# Tuning an antibody Fv against a microcompartment protein

The starting design is an antibody Fv that sits across several strands and neighbouring loops of its target, an EutN/CcmL family microcompartment protein from Phycisphaerae.

Target: MIIAKVTGKIVATVKDAGFDGKKLAVVHAHIIKDGKLTPGQTVLVANDDLGAGEGDLVVVTQGSSARMAPSMKSCATDAVVVALIDRIDADGNVVFKKGGN

Starting design: VH: EVQLVESGGGLVQPGGSLRLSCEASEIKIKDNWMNWVRQAPGKGLEWVSIIIIYGIKFYADSVKGRFTISRDNSKNTMYLQMNSLRAEDTAVYYCARDNGGSGLEFWGQGTLVTVSS VL: QSVLTQPPSVSAAPGQKVTISCSGSSSNIGRGYVSWYQQLPGTAPKLLIYDNNKRPSGIPDRFSGSKSGTSATLGITGLQTGDEADYYCGTLLLGNAGRVFGGGTKLTVL

Structure prediction before any mutation:
């Protein structure tokens, strides 16, 4: 399980995708380093039924799934957005607050 | 071997307060998805609360505003502060560790909370 | 009333097979990973199945799990009297990173 920032949305282009109704988000893993919310190295696609918007910070589960090959990075994945994060406090400081960046 | 040990259960009157503790060994609470799950006598399992990385917390609707999950990383201990207790909060309370959303792999043996006049 | 629906009880003879169903919705089982728990009388729950169909170390292969759409199934073959227990399905609940459990199924080995 990771925290991640939503950086985009994906519309599936598979022949059944328009009838599938799947909502996919591009999320960029983040960590807290030196009291700051810092981008990590991982960008992945997650299923998002919560309707997270670009710039939202989310909790993402990946299960025990194998990593996607680099050429399949934007394809469907087992990852799921499971919560929206409103605020992170660390060491008496607000590290993240929704709407405040 | 991972062990989770709950303590702090007991008898309390309605409207009272109680604090449960879960001490962990072989794992760091700060790096894990730590849950409280309760089971009323003769009933099924009910999820109560979770604390994950960076102290991010979530609660079941039935306990929001009354219960507070917390941790002390220096003691490797998780807490559940229970306020405004009701008879329906009577249960065995388990702490349990989630393996990243895969399932609750490690459970304590539970601590009994009885809310009764 | 549980968000996940399980039969209240099932029974079968020693050596036989039983299945236990868990019915949910697109917002839980349909999106999440299903886990199964065994609770022997007077004990804490024990993880039997994680990630829909995987077994932790030490769980025999006569326990199996599957998921299809919004439903999951626990299969137990070669039933033994020691399998008498309550069985719970569980999955992630969207919105709060928490879990939801089924109401439990009591297995009786006759």
């Amino acid at each position: 399980m990771i925290i991640a920032k939503v950086t985009g949305k994906i519309v599936a282009t598979v022949k059944d995708a328009g009838f599938d109704g799947k909502k996919l988000a591009v999320v960029h893993a983040h960590i807290i380093k030196d009291g700051k919310l810092t981008p990590g190295q991982t960008v992945l696609v997650a299923n998002d039924d919560l309707g997270a918007g670009e710039g939202d910070l989310v909790v993402v589960t990946q299960g025990s799934s194998a990593r996607m090959a680099p050429s399949m990075k934007s394809c469907a994945t087992d990852a799921v957005v499971v919560a929206l994060i409103d605020r992170i406090d660390a060491d008496g400081n607000v590290v993240f607050k929704k709407g405040g960046n | 071997e991972v062990q989770l040990v709950e303590s702090g259960g007991g008898l309390v009157q309605p409207g009272g307060s109680l604090r449960l503790s879960c001490e962990a060994s072989e794992i760091k609470i700060k790096d894990n998805w730590m849950n409280w799950v309760r089971q009323a006598p003769g009933k099924g399992l009910e999820w109560v609360s979770i604390i994950i990385i960076y102290g991010i917390k979530f609660y079941a609707d039935s306990v929001k505003g009354r219960f507070t999950i917390s941790r002390d990383n220096s003691k490797n201990t998780m807490y559940l502060q229970m306020n405004s207790l009701r008879a329906e909060d009577t249960a065995v309370y388990y702490c349990a560790r989630d393996n990243g959303g895969s399932g609750l792999e490690f459970w304590g043996q539970g601590t009994l909370v009885t809310v009764s006049s | 009333q549980s968000v996940l629906t399980q039969p209240p009880s099932v029974s079968a003879a020693p050596g036989q097979k039983v299945t236990i169903s868990c019915s949910g919705s697109s917002s839980n089982i349909g999106r999440g990973y299903v886990s199964w728990y065994q609770q022997l009388p007077g004990t804490a729950p024990k993880l039997l199945i994680y990630d829909n169909n995987k077994r932790p170390s030490g769980i025999p292969d006569r326990f199996s799990g599957s998921k299809s759409g919004t439903s999951a199934t626990l299969g137990i073959t070669g039933l033994q009297t020691g399998d008498e227990a309550d069985y719970y399905c569980g999955t992630l609940l969207l919105g709060n990173a928490g879990r939801v459990f089924g109401g439990g199924t009591k297995l009786t080995v006759l």

Every structure and outcome here reflects a computed view of the interface, not a laboratory measurement. Numbering is sequential along each chain. Binder residues are marked heavy or light, and unmarked residues belong to the target.

Heavy Trp33 rests on Met1, while heavy Ile52, Tyr54, Ile56 and Phe58 cover a hydrophobic patch that includes Ile3, Ile32, Val59 and Ile88. CDR-L3 forms backbone hydrogen bonds with Val82, and light Arg31 makes a salt bridge with Asp49. Each candidate is built from the incumbent, the best design so far, and compared with it.

## 1. Heavy W33V + F58I

Heavy Trp33 contacts Met1, and heavy Phe58 lies against Val59 and Ala83. Does this candidate gain or lose predicted affinity?

It loses affinity, and its position on the target is uncertain. Two smaller, branched side chains probably cover less hydrophobic surface than the rings do.

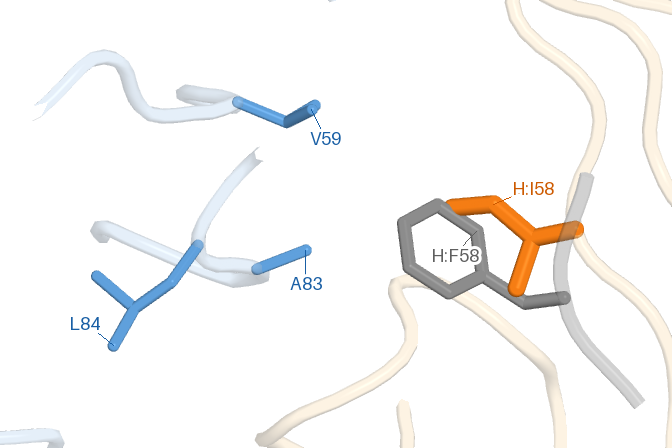
Heavy F58I near Val59, Ala83 and Leu84, with the old side chain gray, the new one orange and target residues blue. Here and below, any dashes link polar atoms that lie close in one sampled model; a bond that most other predictions lack is treated as absent in the text.

## 2. Heavy I53Q + light G32L

Heavy Ile53 grazes Ile3, and light Gly32 has no steady partner. Is this a predicted upgrade?

Yes, and both replacements carry forward. Light Leu32 reaches Val80, while heavy Gln53 only brushes Met1 and Ile3. Nearby, light Tyr33 trades Asp78 for Ser64. The added hydrophobic contact may explain the gain, though neither replacement is tested alone.

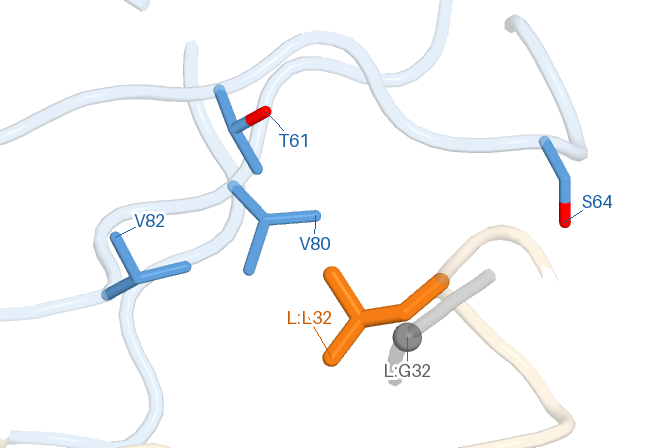
Light G32L near Thr61, Val80 and Val82.

## 3. Heavy Y54F + light R31A + L92F

Heavy Tyr54 covers Ile3, Ile31 and Ile32, light Arg31 pairs with Asp49, and light Leu92 meets Met1 and Thr61. What happens to modelled binding strength?

It falls sharply, and no reliable pose emerges. The lost hydroxyl, the lost salt bridge and extra bulk in CDR-L3 could each contribute.

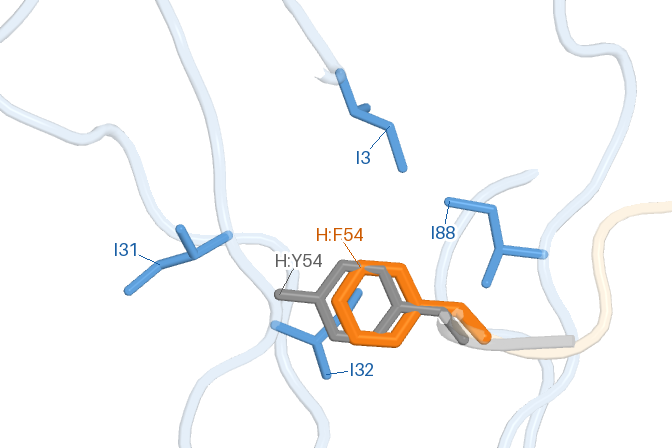
Heavy Y54F beside Ile3, Ile31 and Ile32.

## 4. Heavy Y54E + light G30K + A97R

Heavy Tyr54 sits on the isoleucine cluster, light Gly30 has no steady contact, and light Ala97 bonds to Val82 through its backbone. How does predicted recognition respond?

It suffers badly, leaving the new contacts uncertain. A likely cost is placing charges against nonpolar surface, where they shed water without compensation.

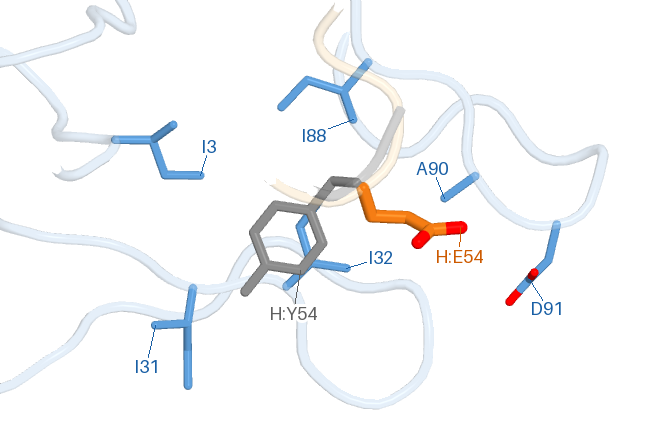
Heavy Y54E near Ile3, Ile31, Ile32 and Ile88.

## 5. Light L92Y + G95A

Light Leu92 touches Met1 and Thr61, and light Gly95 pairs with the Val82 backbone. Is binding expected to be better or worse?

Much worse, with no dependable placement. Both replacements add bulk, which may crowd the loop where it meets the target strand.

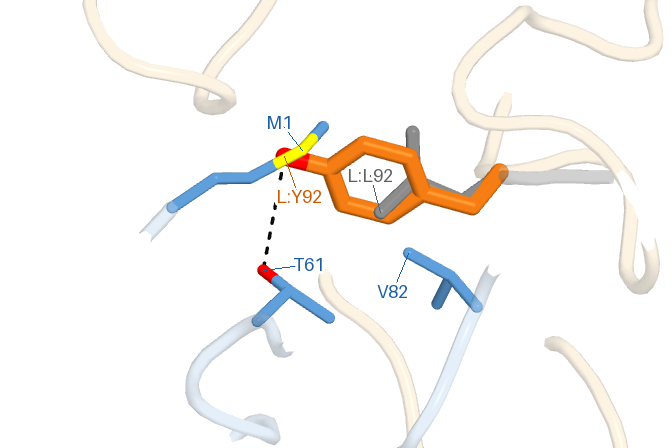
Light L92Y with Met1, Thr61 and Val82.

## 6. Heavy I56Y + G100S

Heavy Ile56 leans on Ile85 and Ile88, while heavy Gly100 skims Met1 and Thr61. Is predicted affinity gained or lost?

Much is lost, and the pose is unresolved. Tyrosine may be too large for its site, or serine may restrict a bend that glycine allows.

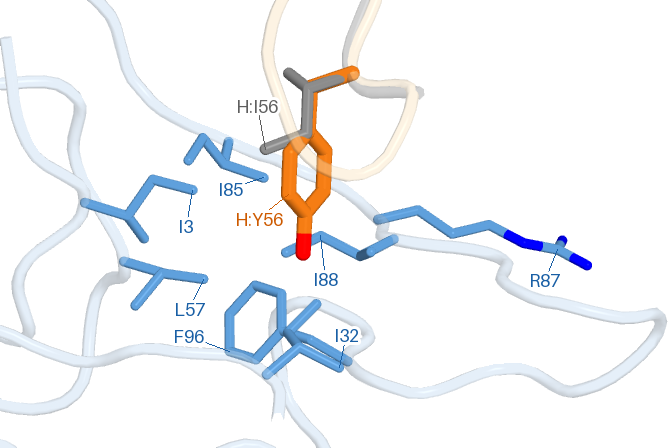
Heavy I56Y near Ile85 and Ile88, with the candidate laid onto the earlier design's pose.

## 7. Light N52R + L92G

Light Asn52 just reaches Ser64, and light Leu92 contacts Met1 and Thr61. Is this an upgrade in computed binding?

No, it is a large downgrade, without a trustworthy pose. Glycine removes the leucine side chain and may loosen CDR-L3, although arginine could share the blame.

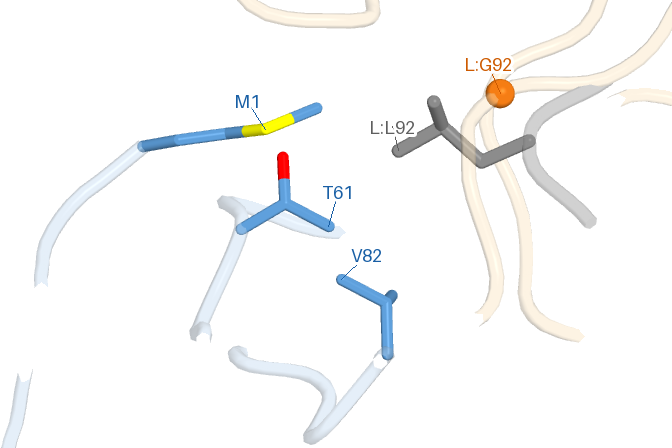
Light L92G near Met1, Thr61 and Val82, with the candidate overlaid on the earlier pose.

## 8. Light L93V + A97R

Light Leu93 brushes Val82, and light Ala97 hydrogen-bonds to its backbone. What is the impact on predicted binding strength?

It decreases greatly, and the contacts cannot be read reliably. Both candidates carrying light A97R fare poorly, suggesting that a long, charged side chain fits badly here.

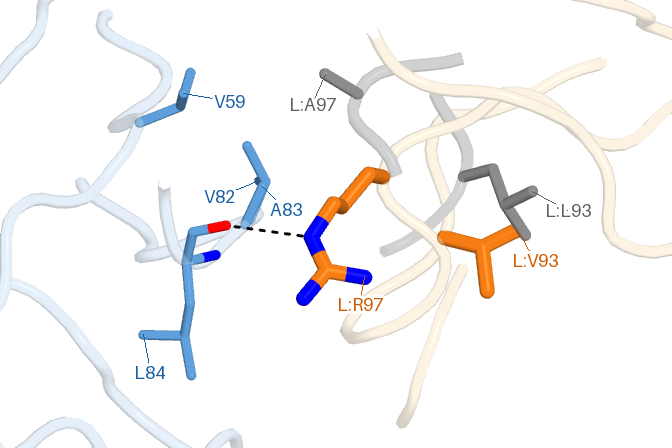
Light A97R + L93V near Val59, Val82 and Ala83.

## 9. Light Y33L + N96G

Light Tyr33 lies along Gln62, Gly63 and Ser64, bonding to the Gly63 backbone. Light Asn96 shares a backbone bond with Val82. How does modelled recognition change?

It suffers. Light Leu33 finds no steady partner, and light Gly96 only grazes Val82 and Ala83. Losing hydrogen bonds in both loops plausibly explains the decline.

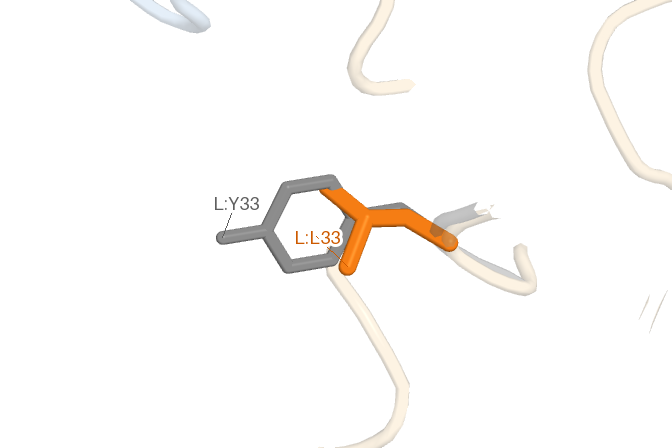
Light Y33L, with the old binder laid onto the new pose and no target residue close enough to draw.

## 10. Light L92G + G95N

Light Leu92 rests against Met1 and Thr61, while light Gly95 bonds to Val82. Is predicted binding better or worse?

Far worse, with no settled pose. Light position 92 has now been enlarged or stripped in several losing candidates. Leucine's size may suit it, though other replacements always come along.

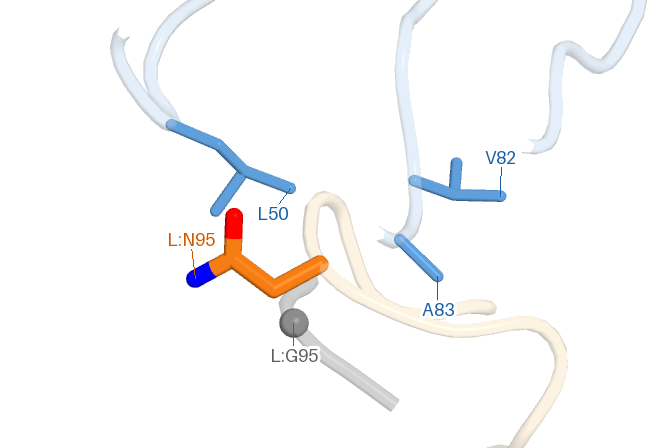
Light G95N near Leu50, Val82 and Ala83, with the candidate placed on the earlier pose.

## 11. Heavy G100Q + light G95M

Heavy Gly100 lightly touches Met1 and Thr61, and light Gly95 holds the Val82 backbone. Does computed affinity rise or fall?

It falls. Heavy Gln100 remains marginal, while light Met95 keeps the backbone bond and reaches Leu50. Light Asn52 gains a bond to Ser64, but light Leu92 loses Met1. These mixed changes do not clearly explain the result.

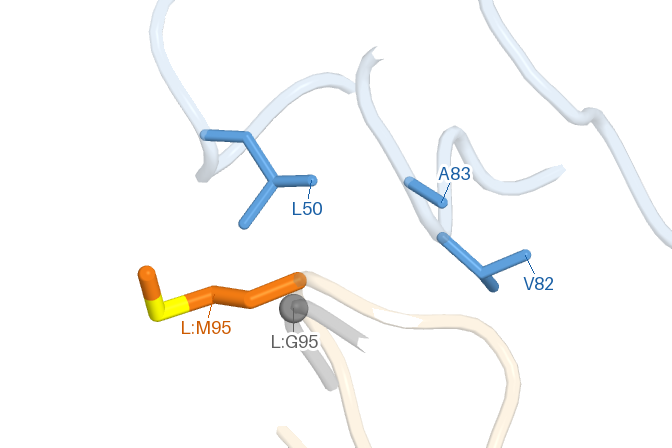
Light G95M beside Leu50, Val82 and Ala83.

## 12. Heavy W33D + light L94I

Heavy Trp33 covers Met1 and Val59, and light Leu94 touches Leu50 and Val82. Is this a predicted upgrade over the incumbent?

Yes, and both replacements are kept. The pose shifts: heavy Asp33 hydrogen-bonds to the Met1 backbone, light Ile94 retains Leu50, and light Ala97 gains contact with Met1. A short acidic side chain may suit the target's amino terminus, but its contribution is not isolated.

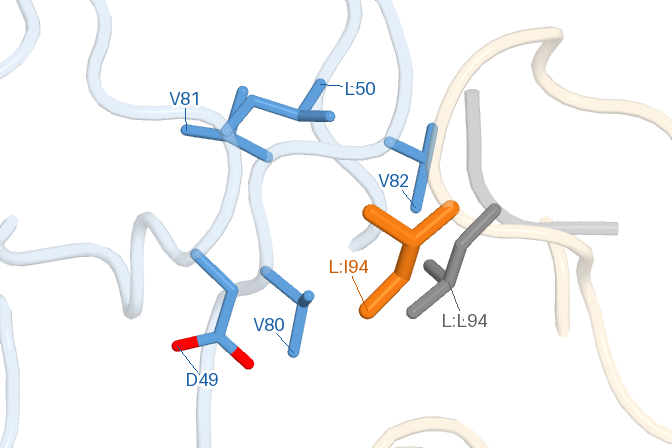
Light L94I near Asp49, Leu50 and Val82.

## 13. Heavy Y54L + F58N + light Y50R

Heavy Tyr54 spans Ile3, Ile31 and Ile32 and bonds to the Ile32 backbone. Heavy Phe58 covers Val59 and Ala83, while light Tyr50, in the framework, has no steady contact. What happens to expected binding strength?

It drops steeply. Heavy Leu54 loses Ile31 and the hydrogen bond, and neither heavy Asn58 nor light Arg50 engages steadily. The CDR-H2 rings probably provide reach that the smaller residues lack.

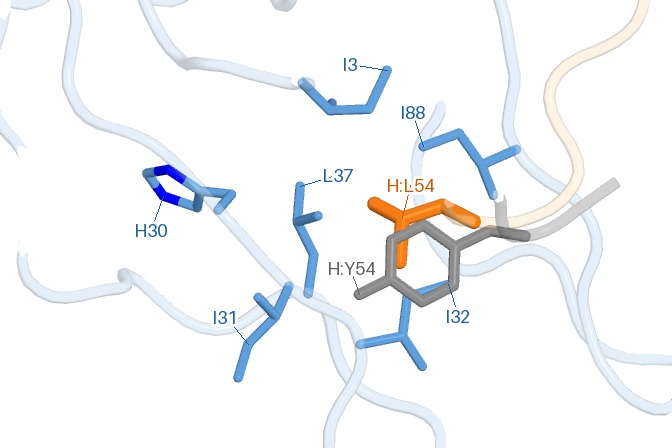
Heavy Y54L with Ile3, Ile31 and Ile32.

## 14. Heavy G101I + light R31K + L93Q

Heavy Gly101 skims Met1 and Thr61, and light Leu93 grazes Val82. Light Arg31 contacts Asn47, Asp49 and Val80 but lies near the similarly charged Lys22. How does predicted recognition respond?

It improves, and this candidate becomes the incumbent. Heavy Ile101 nestles against Thr61, Gln62, Asp78 and Val80, adding a backbone bond with Gln62. Light Lys31 keeps the Asp49 salt bridge, and light Gln93 stays peripheral. Fuller packing and less repulsion from Lys22 may both help.

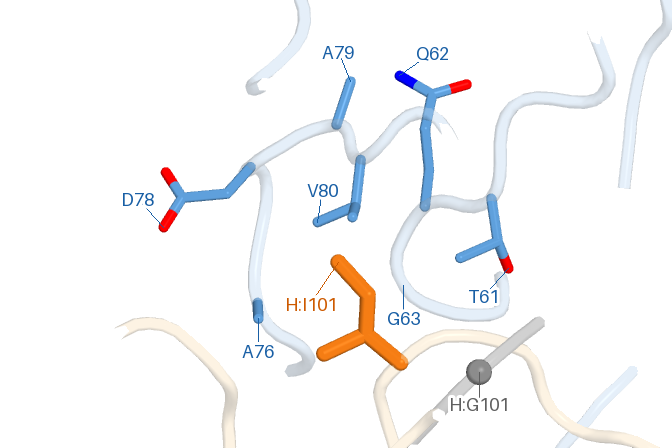
Heavy G101I among Thr61, Gln62, Asp78 and Val80, with the old binder laid onto the new pose.

## 15. Light L32M + Y33F + N96D

Light Leu32 meets Val80, light Tyr33 touches Ala76 and hydrogen-bonds to Asp78, and light Asn96 pairs with the Val82 backbone. Is modelled binding better or worse?

Much worse. Light Met32 adds Val82 and light Asp96 keeps its bond, but light Phe33 loses steady contact. Heavy Tyr54 also loses its bond to Ile32. Phenylalanine's lack of a hydroxyl for Asp78 is one possible cause.

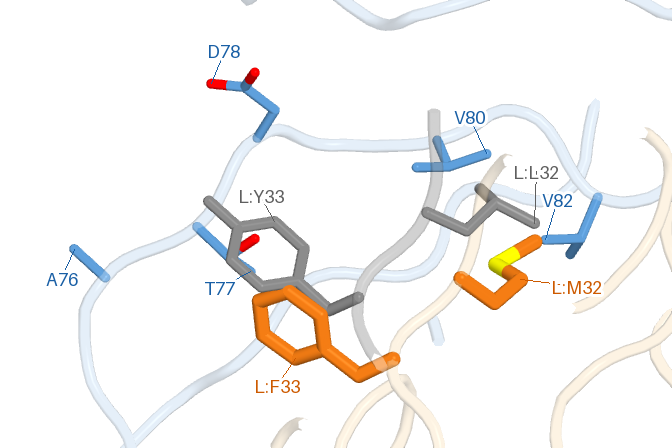
Light L32M + Y33F near Ala76, Asp78, Val80 and Val82.

## 16. Heavy D31A + D33E + F58L

Heavy Asp31 brushes Met68, heavy Asp33 bonds to Met1, and heavy Phe58 rests on Val59 and Ala83. Does the candidate gain or lose predicted affinity?

It loses a great deal. Heavy Glu33 still holds Met1, but heavy Ala31 and Leu58 lack steady partners. The pose shifts, and hydrogen bonds to Ile32 and Gln62 disappear. Losing the ring is a reasonable suspect, since every candidate replacing heavy Phe58 declines.

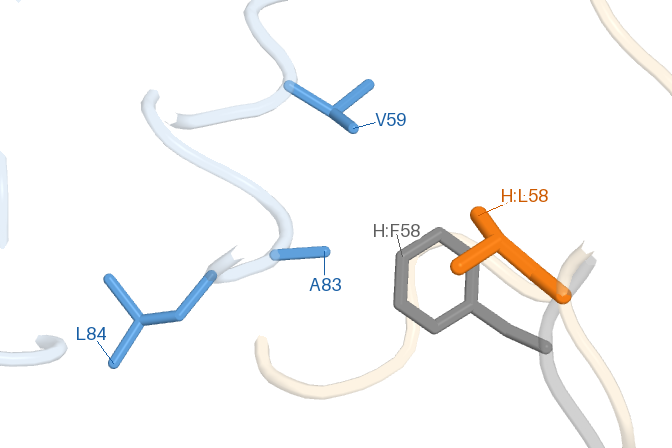
Heavy F58L beside Val59, Ala83 and Leu84.

## 17. Light Y33H + Y50L

Light Tyr33 engages Ala76 and Asp78. Light Tyr50 now touches Met72 and Cys75 and bonds to the Ser74 backbone. Is this a predicted upgrade?

No, it is a sideways move, and the incumbent stays. In a shifted pose, light His33 only grazes Asp78 and light Leu50 has no steady contact. The contacts do not explain the tie, which suggests that neither tyrosine is indispensable.

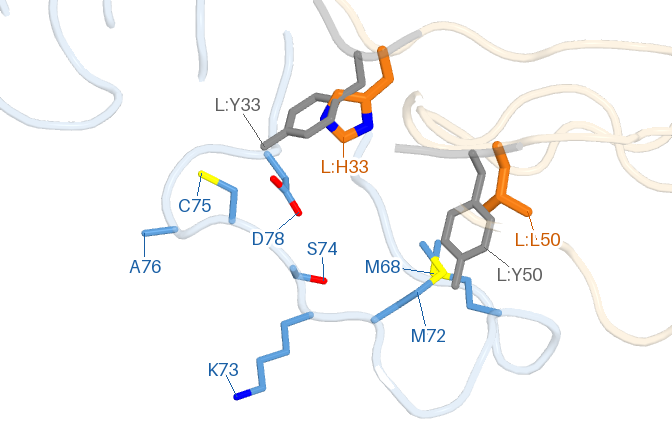
Light Y33H + Y50L near Met72, Ser74, Cys75 and Asp78.

## 18. Heavy Y54P + I56N

Heavy Tyr54 covers the isoleucine cluster and bonds to Ile32, while heavy Ile56 meets Ile88. What is the effect on computed recognition?

It suffers greatly. Heavy Pro54 touches only Ile3 and Ile32, heavy Asn56 makes glancing contacts, and heavy Gln53 loses a bond to Met1. Proline may distort the loop, and polar asparagine probably suits this hydrophobic patch poorly.

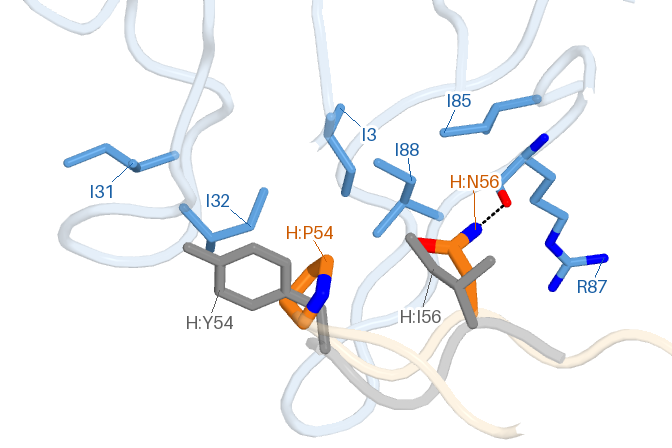
Heavy Y54P + I56N near Ile3, Ile32, Ile85 and Ile88.

## The resulting design and the target's preferences

Candidate 14 is the overall best, with far better predicted binding than the start. It carries heavy W33D + I53Q + G101I and light R31K + G32L + L93Q + L94I.

Final design: VH: EVQLVESGGGLVQPGGSLRLSCEASEIKIKDNDMNWVRQAPGKGLEWVSIIIQYGIKFYADSVKGRFTISRDNSKNTMYLQMNSLRAEDTAVYYCARDNGISGLEFWGQGTLVTVSS VL: QSVLTQPPSVSAAPGQKVTISCSGSSSNIGKLYVSWYQQLPGTAPKLLIYDNNKRPSGIPDRFSGSKSGTSATLGITGLQTGDEADYYCGTLQIGNAGRVFGGGTKLTVL

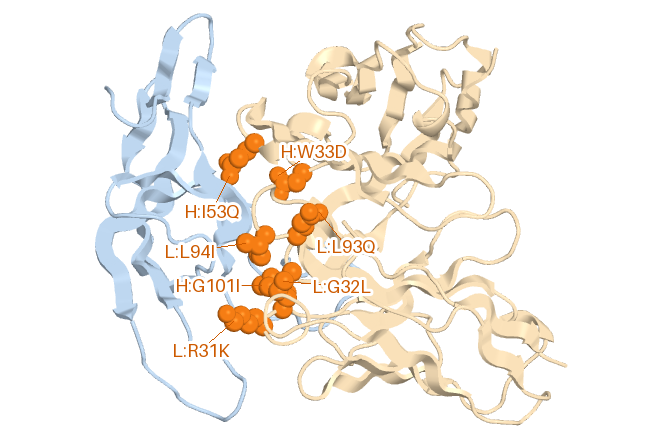
The whole final complex, with the target pale blue, the binder pale orange and side chains that differ from the start as orange spheres.

Because replacements always come in groups, preferences at single positions are inferences. On the hydrophobic strands, the predictions favor tyrosine at heavy 54, isoleucine at heavy 56 and phenylalanine at heavy 58. They also favor aliphatic side chains around Val80, at heavy 101 and light 32. The preferred polar partners are aspartate at heavy 33 and glutamine at heavy 53 for the Met1 backbone, with lysine at light 31 for Asp49.

Along Val82, the predictions favor preserving the backbone bonds of CDR-L3, with glycine at light 95, alanine at light 97 and leucine nearby at light 92. They argue against removing the CDR-H2 rings, putting charged or small polar side chains on the isoleucine patch, and enlarging heavy Gly100, light Gly95 or light Ala97.